How do you grip a protein surface where charged side chains sit right beside greasy ones? That is the problem posed by this site on a uracil-DNA glycosylase family protein, where exposed strands mix acids, bases and hydrophobic residues, with loops and helices alongside.

Here is the target: MDFYYPNLNNDMWRIVGLLFFGDKDHFLNDTRKAFCREQIIDFLNEKGIALFDTASSIRRLQDNASDKFLEVVQPTDIAALLRQLPECRAIVTTGQKATDTLRAQLEVEEPKVGDYAEFVFEGRAMRLYRMPSSSRAYPLALDKKAAAYRIMYQDLQMVI

And here is our starting nanobody: EVQLVESGGGLVQPGGSLRLSCAASDYTFKDLSMGWYRQAPGKGREFVAAILTRGRTHYADSVKGRFTISRDNSKNTVYLQMNSLRAEDTAVYYCAATKFSINSNDYWGQGTQVTVSS

Structure prediction before any mutation:
């Protein structure tokens, strides 16, 4: 797996599958031993989701006006990423570690879990959404995680 | 579609004051992040101030303590109170709005001229 959240122990694509397609297993391949990368890429491009990872490696999937994925071969420089994505208006972090990493680089208040904080990046009005960790080790049921994510996607007018 | 119309520009002496207004046509004005930007001749557009949907304000360092942004959601209007004006504040001032969604775009007014001169 060479894309965001490829581990079957991570609920990210199950949350997205449930919220956008009514099926938590929507993105699993035929063997159910891996997520379908091509299907995930198609979904993210269609929705124009601006996601980035604080891990040392992120892969850019496609470059277009609404494509927000980047391949990063070193620790993530958030300011540099945002300058490369001039149309990005929202950042989503999943879990405390990602939120702490982002706030070490950006002047933004810490949101409550399930909520957002507003900030300005070089004249651009932005939101930082803090979501529950998508890890299955996080002590929150899939349905409860999905409920928090639904509120965010509704705020951004991505789901009904 | 958001349409923005600025007013209140003009000629003012150094040390004087002006109040800019920006009227918005969008029924969801309260859901817009509003801002002011300015462009002097031969220079790029620069950020001046913003007031976000939850009321947080942000200012460029060059205007902190002199300019105040505010909004009146009942009138779909954002204001920029400019005090202690200086010659370097001379510029065309633009109102801008951001509607947060998957298709988020900045919307811009046509601008209003502010001239600070003796």
């Amino acid at each position: 797996m060479d894309f965001y959240y490829p581990n079957l122990n991570n609920d990210m694509w199950r949350i997205v599958g449930l919220l956008f397609f009514g099926d938590k297993d929507h993105f699993l391949n035929d063997t159910r031993k891996a997520f379908c990368r091509e299907q995930i890429i198609d979904f993210l491009n269609e929705k124009g989701i601006a996601l980035f990872d604080t891990a040392s490696s992120i892969r850019r999937l496609q470059d277009n006006a609404s494509d927000k994925f980047l391949e990063v071969v070193q620790p993530t420089d958030i300011a540099a990423l945002l300058r490369q994505l001039p149309e990005c208006r929202a950042i989503v972090t999943t879990g405390q570690k990602a939120t702490d990493t982002l706030r070490a680089q950006l002047e933004v208040e810490e949101p409550k879990v399930g909520d957002y904080a507003e900030f300005v990046f070089e004249g651009r009005a932005m939101r930082l959404y803090r979501m529950p960790s998508s890890s299955r080790a996080y002590p929150l049921a899939l349905d409860k995680k999905a409920a928090a994510y639904r509120i965010m996607y509704q705020d951004l007018q991505m789901v009904i | 579609e958001v349409q923005l119309v600025e007013s209140g520009g003009g000629l003012v002496q150094p040390g004087g004051s002006l109040r800019l207004s920006c009227a918005a046509s969008d029924y969801t004005f309260k859901d817009l992040s509003m801002g002011w930007y300015r462009q002097a001749p031969g220079k790029g557009r620069e950020f001046v101030a913003a007031i976000l949907t939850r009321g947080r304000t942000h200012y460029a360092d060059s205007v902190k303590g002199r300019f105040t942004i505010s909004r009146d959601n009942s009138k779909n209007t954002v204001y920029l109170q400019m005090n202690s004006l200086r010659a370097e504040d001379t510029a065309v001032y633009y109102c801008a709005a951001t509607k947060f969604s998957i298709n988020s775009n900045d919307y811009w007014g046509q601008g209003t001229q502010v001239t600070v001169s003796s």

Numbering is sequential along each chain, with no antibody scheme. Edits are always in the binder, and the residues they touch are the target's. Every structure and effect we'll see comes from computer prediction, and none is measured.

## Variant 1

We begin with T53H, G55H and F100Q. T53 hydrogen-bonds to target E118, G55 grazes it, and F100 packs against target R89, A125, M126 and R127. With these edits, predicted affinity falls sharply. No reliable pose emerges, so crowding near E118 and the lost aromatic ring are only suspects.

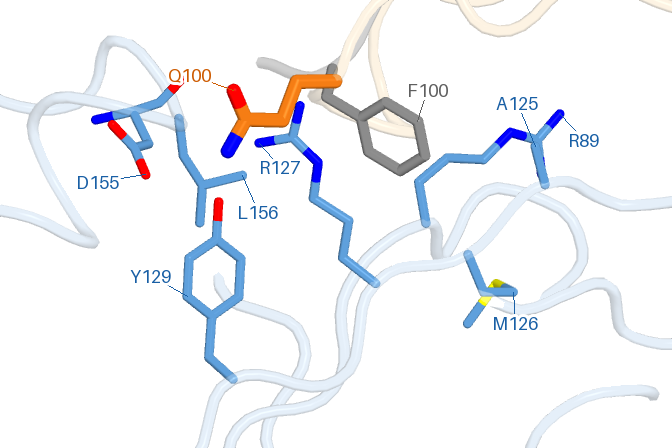
F100Q laid onto the earlier pose near target R89 and A125–R127, with the old side chain gray, the new orange and target residues blue. Throughout, dashed lines are the polar contacts of just the one model drawn; some don't hold up in repeat predictions, and the text doesn't count them.

## Variant 2

Next come R56S, T98I and I102R. R56 forms a salt bridge with target E109, T98 brushes R89 and A125, and I102 contacts K47, L156 and M158. The set is a predicted gain for binding and becomes the running best. The bridge goes, but I98 packs on A125, and R102 hydrogen-bonds to the backbone of target E46 and K47. Arginine plausibly suits the carbonyls at that helix end, though the credit is shared.

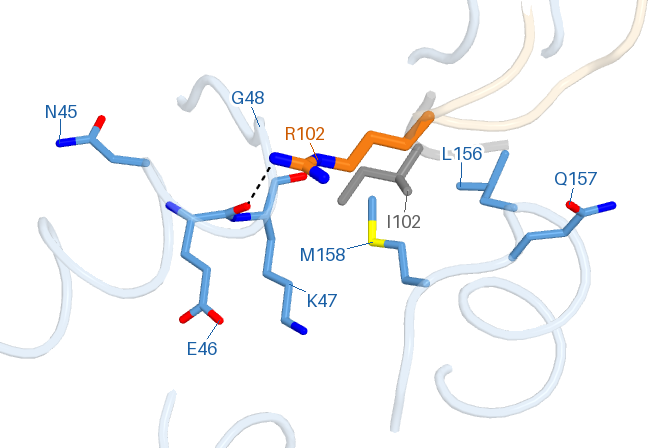
I102R beside target E46, K47 and L156.

## Variant 3

Now take A50Y and F100W. A50 just reaches target V120, and F100 lies against R89 and A125–R127. The pair impairs modelled binding. Y50 packs on V120 and A125, and W100 keeps the same partners, but binder R54 loses a hydrogen bond to target Y116. Perhaps the extra bulk nudges CDR2.

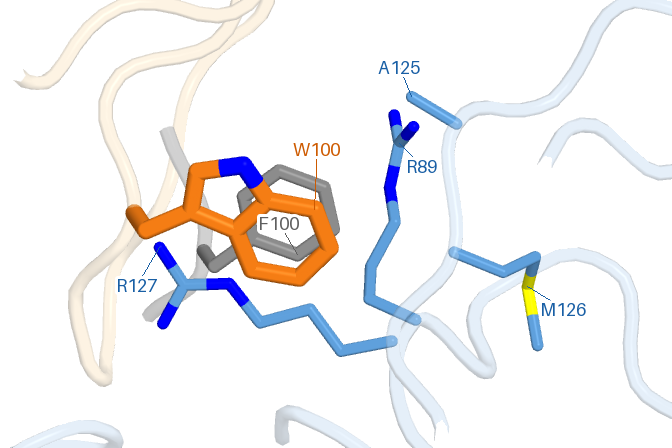
F100W with target R89 and A125–R127.

## Variant 4

Here we have L52F, K99N and R102Y. L52 rests on target E118–V120, K99 has no steady partner, and R102 bonds to the E46 and K47 backbone. These edits leave predicted binding about as is. F52 reaches A125 and Y102 packs on K47, Q157 and M158, but hydrogen bonds to E46, K47 and E118 disappear. The changes may cancel.

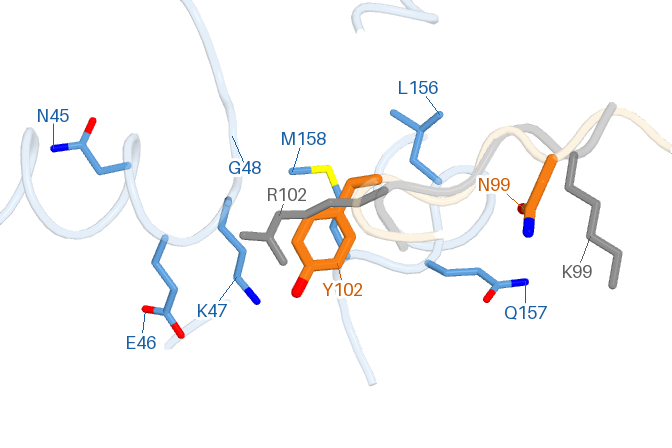
R102Y and K99N, with target E46, K47 and L156–M158.

## Variant 5

K99N returns with I98L and S101G. I98 touches target A125, K99 is unengaged, and S101 leans on Q157. Per the model, the trio probably enhances recognition, and we carry it forward. L98 keeps A125, G101 barely meets the target, and the N99 backbone hydrogen-bonds to R89. Glycine may let CDR3 settle, and dropping lysine may ease repulsion near R89.

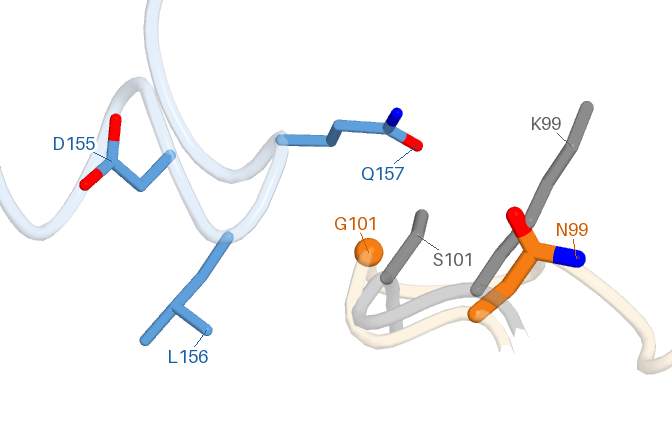
S101G and K99N, with target D155–Q157.

## Variant 6

Consider G55A and L98W, where G55 skims target E118 and L98 sits on A125. With this pair, computed affinity falls. Both keep their partners, but binder N99 loses its bond to R89, and R102 its packing on M158. Tryptophan may be too large here.

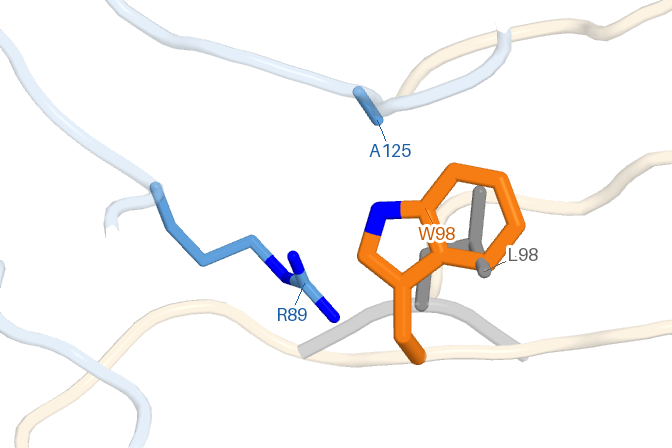
L98W near target R89 and A125.

## Variant 7

Next are L52V and R102Y. L52 covers target E118 and F119, while R102 contacts E46, K47, L156 and M158. This is a predicted loss for binding. V52 reaches only E118, and Y102 gives up the helix-end hydrogen bonds. Since R102Y accompanies phenylalanine at 52 without net cost, I suspect valine is too short.

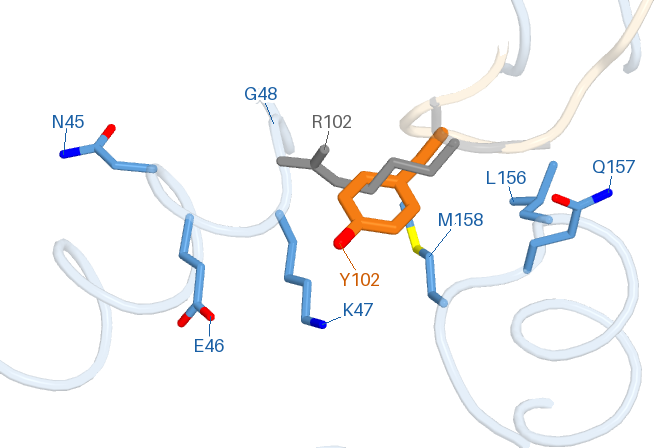
R102Y beside target E46, K47 and L156–M158.

## Variant 8

Now we try R54W and S104Q. R54 pairs with target D115 and bonds to Y116 and E118, while S104 hydrogen-bonds to Q157. The edits severely impair predicted binding, and the model finds no dependable pose. Tryptophan cannot form that salt bridge, a likely cost, though S104Q may contribute.

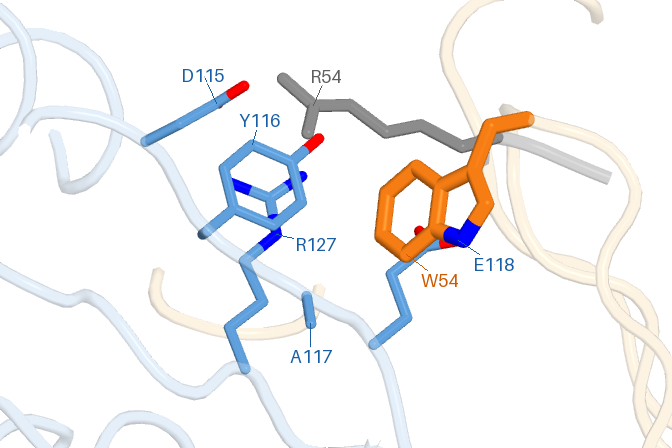
R54W laid onto the earlier pose near target D115, Y116 and E118.

## Variant 9

This variant combines S33A, L52F and R102Y. S33 grazes target E118, L52 covers E118 and F119, and R102 holds the helix end. Together they leave modelled binding roughly unchanged. A33 touches nothing steadily, Y102 retains a bond to E46, and F52 adds V120 and A125. Lost backbone bonds from binder T53 and R54 to E118 may offset that packing.

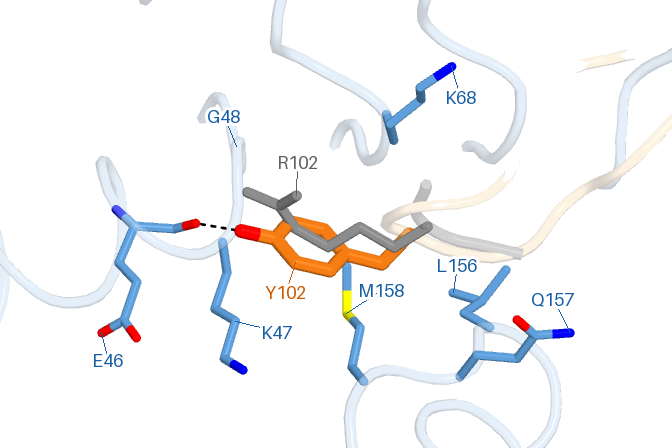
R102Y with target E46, K47, L156 and M158.

## Variant 10

Then come L98Y, F100L and D106E. L98 touches target A125, F100 spans A125–R127, and D106 pairs with R89. Per the model, they probably impair recognition. E106 preserves the salt bridge, but Y98 and L100 both pack on R89, and neither holds A125. Uncovering that hydrophobic spot may be the cost.

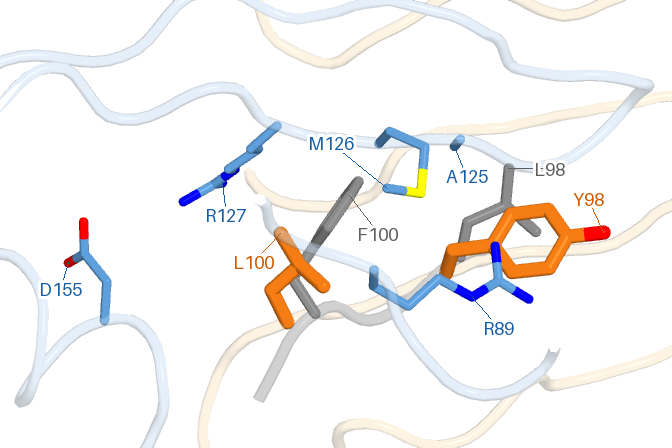
F100L and L98Y near target R89 and A125–R127.

## Variant 11

Take L52I, N99I and F100L. L52 lies on target E118 and F119, N99 bonds to R89, and F100 covers A125–R127. With these edits, predicted affinity drops steeply. Without a trustworthy pose, I can only guess that losing the ring and adding branched side chains spoils the fit.

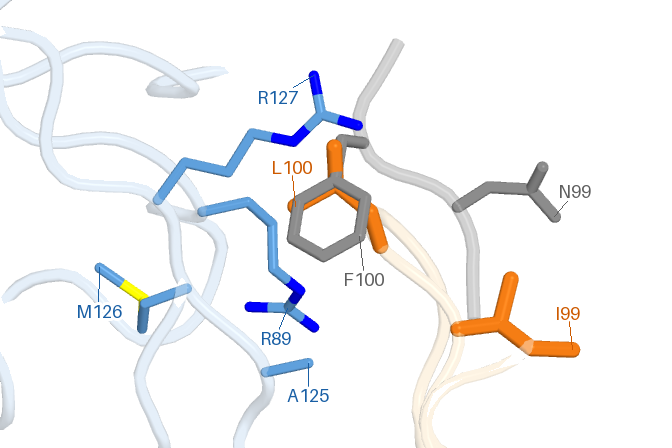
F100L and N99I laid onto the earlier pose near target R89 and A125–R127.

## Variant 12

Next we have S56E, F100G and R102W. S56 brushes target E118, F100 covers A125–R127, and R102 engages E46 and K47. This is a large predicted loss, with no settled pose. Glycine removes a whole packing surface, and the new glutamate may repel E118, but we can't separate the causes.

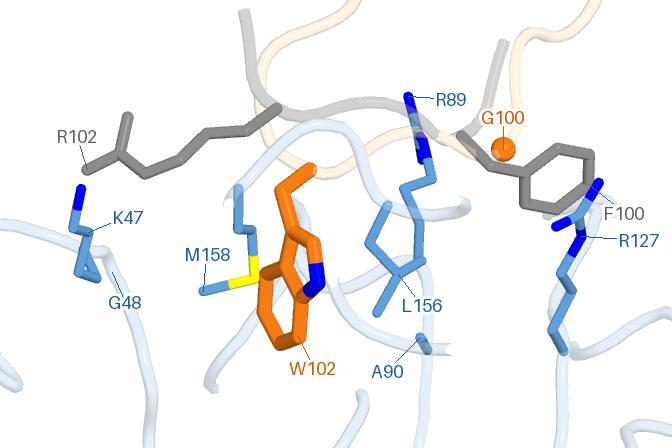
R102W and F100G laid onto the earlier pose near target K47, R89 and R127.

## Variant 13

Now S33F joins L52F. S33 barely reaches target E118, and L52 packs on E118 and F119. The pair improves predicted binding and becomes the running best. F33 packs on E118 and A125, F52 spans E118–V120, and binder N103 and S104 gain backbone bonds to Q157, although R54 releases E118. Earlier L52F variants, with other companion edits, only break even, so the two rings may work together.

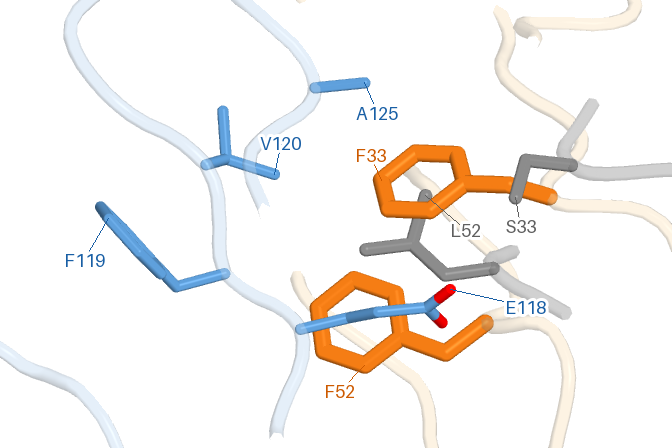
L52F and S33F against target E118–V120 and A125.

## Variant 14

Here are T53E, R54M and G101F. T53 bonds to target E118, R54 engages D115 and Y116, and G101 skirts D155–Q157. They greatly weaken modelled binding, leaving no credible pose. Adding an acid and removing a base beside two target acids probably creates repulsion, and F101 may crowd CDR3.

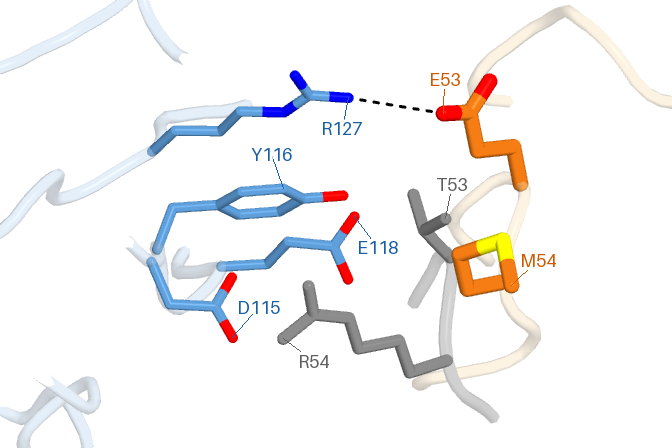
T53E and R54M laid onto the earlier pose near target D115, Y116 and E118.

## Variant 15

Consider F33L, R54P and D106E. F33 rests on target E118 and A125, R54 pairs with D115, and D106 with R89. Per the model, recognition probably suffers badly, and no pose is convincing. Proline offers neither a charge nor a backbone NH, making R54P my main suspect, though it isn't tested alone.

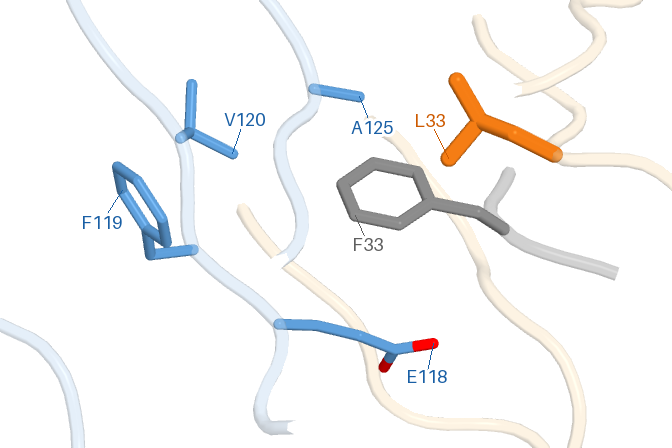
F33L laid onto the earlier pose near target E118–V120 and A125.

## Variant 16

Next are D31K and L98I. D31 has no steady contact, and L98 touches target A125. With these edits, predicted affinity holds about steady, and the running best stays. K31 is also unengaged and I98 keeps A125, though binder S104 loses a backbone bond to Q157. Either leucine or isoleucine seems to fit.

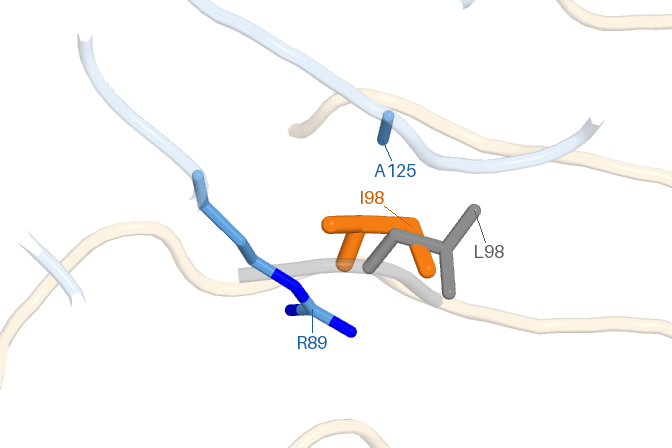
L98I near target R89 and A125.

## Variant 17

Now take F52L, L98A and N103R. F52 spans target E118–V120, L98 touches A125, and the N103 backbone bonds to Q157. This is a large predicted loss. The pose shifts, and although L52 keeps those partners, A98 and R103 make no steady contact. Binder N99 and R102 also lose bonds to R89 and E46, suggesting that CDR3 has come loose.

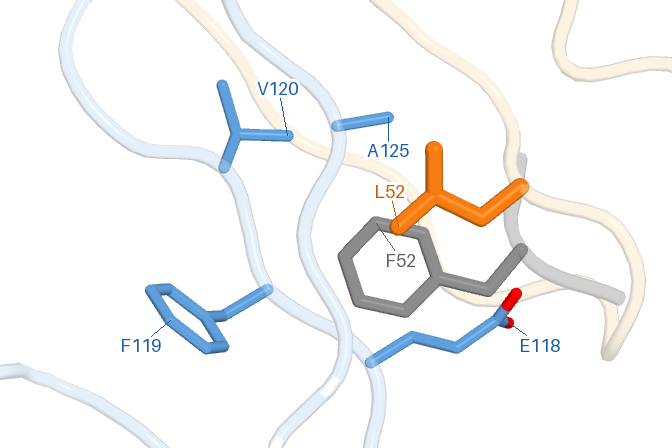
F52L beside target E118–V120 and A125.

## What this target asks for

The best design overall is variant 13, which carries S33F, L52F, R56S, T98L, K99N, S101G and I102R. It is predicted to bind far better than the start, with moderate confidence in its interface.

Its sequence is: EVQLVESGGGLVQPGGSLRLSCAASDYTFKDLFMGWYRQAPGKGREFVAAIFTRGSTHYADSVKGRFTISRDNSKNTVYLQMNSLRAEDTAVYYCAALNFGRNSNDYWGQGTQVTVSS

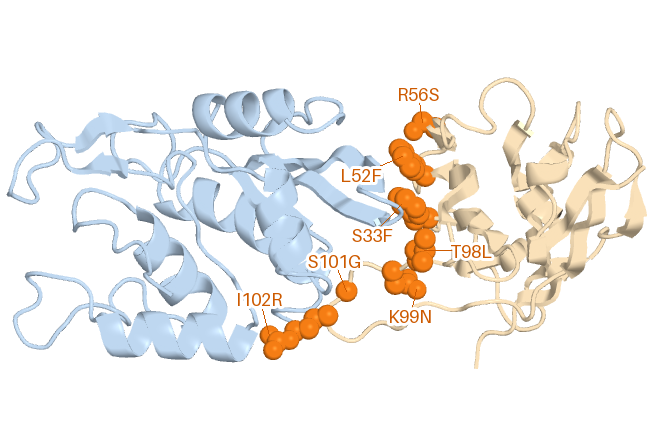
The final complex, with the target pale blue, the binder pale orange and changed side chains as orange spheres.

So what do the predictions favor? Over target E118–V120 and A125–R127, they favor phenylalanines at binder positions 33, 52 and 100, with leucine or isoleucine at 98. Binder Y37, F47 and H58 add contacts around target V120 and G123, though none is varied.

Around that packing, they favor matched polar partners: binder T53 for target E118, R54 for D115, and an acid at 106 for R89. R102 bonds to the backbone of target E46 and K47, although tyrosine seems tolerable alongside F52. Binder N99 and G101 accompany a CDR3 that bonds to target R89 and Q157.

The predictions disfavor replacing binder R54 or F100, putting an aromatic or alanine at 98, and adding acids near target E118. Because every variant combines edits, these preferences remain inferences about individual positions.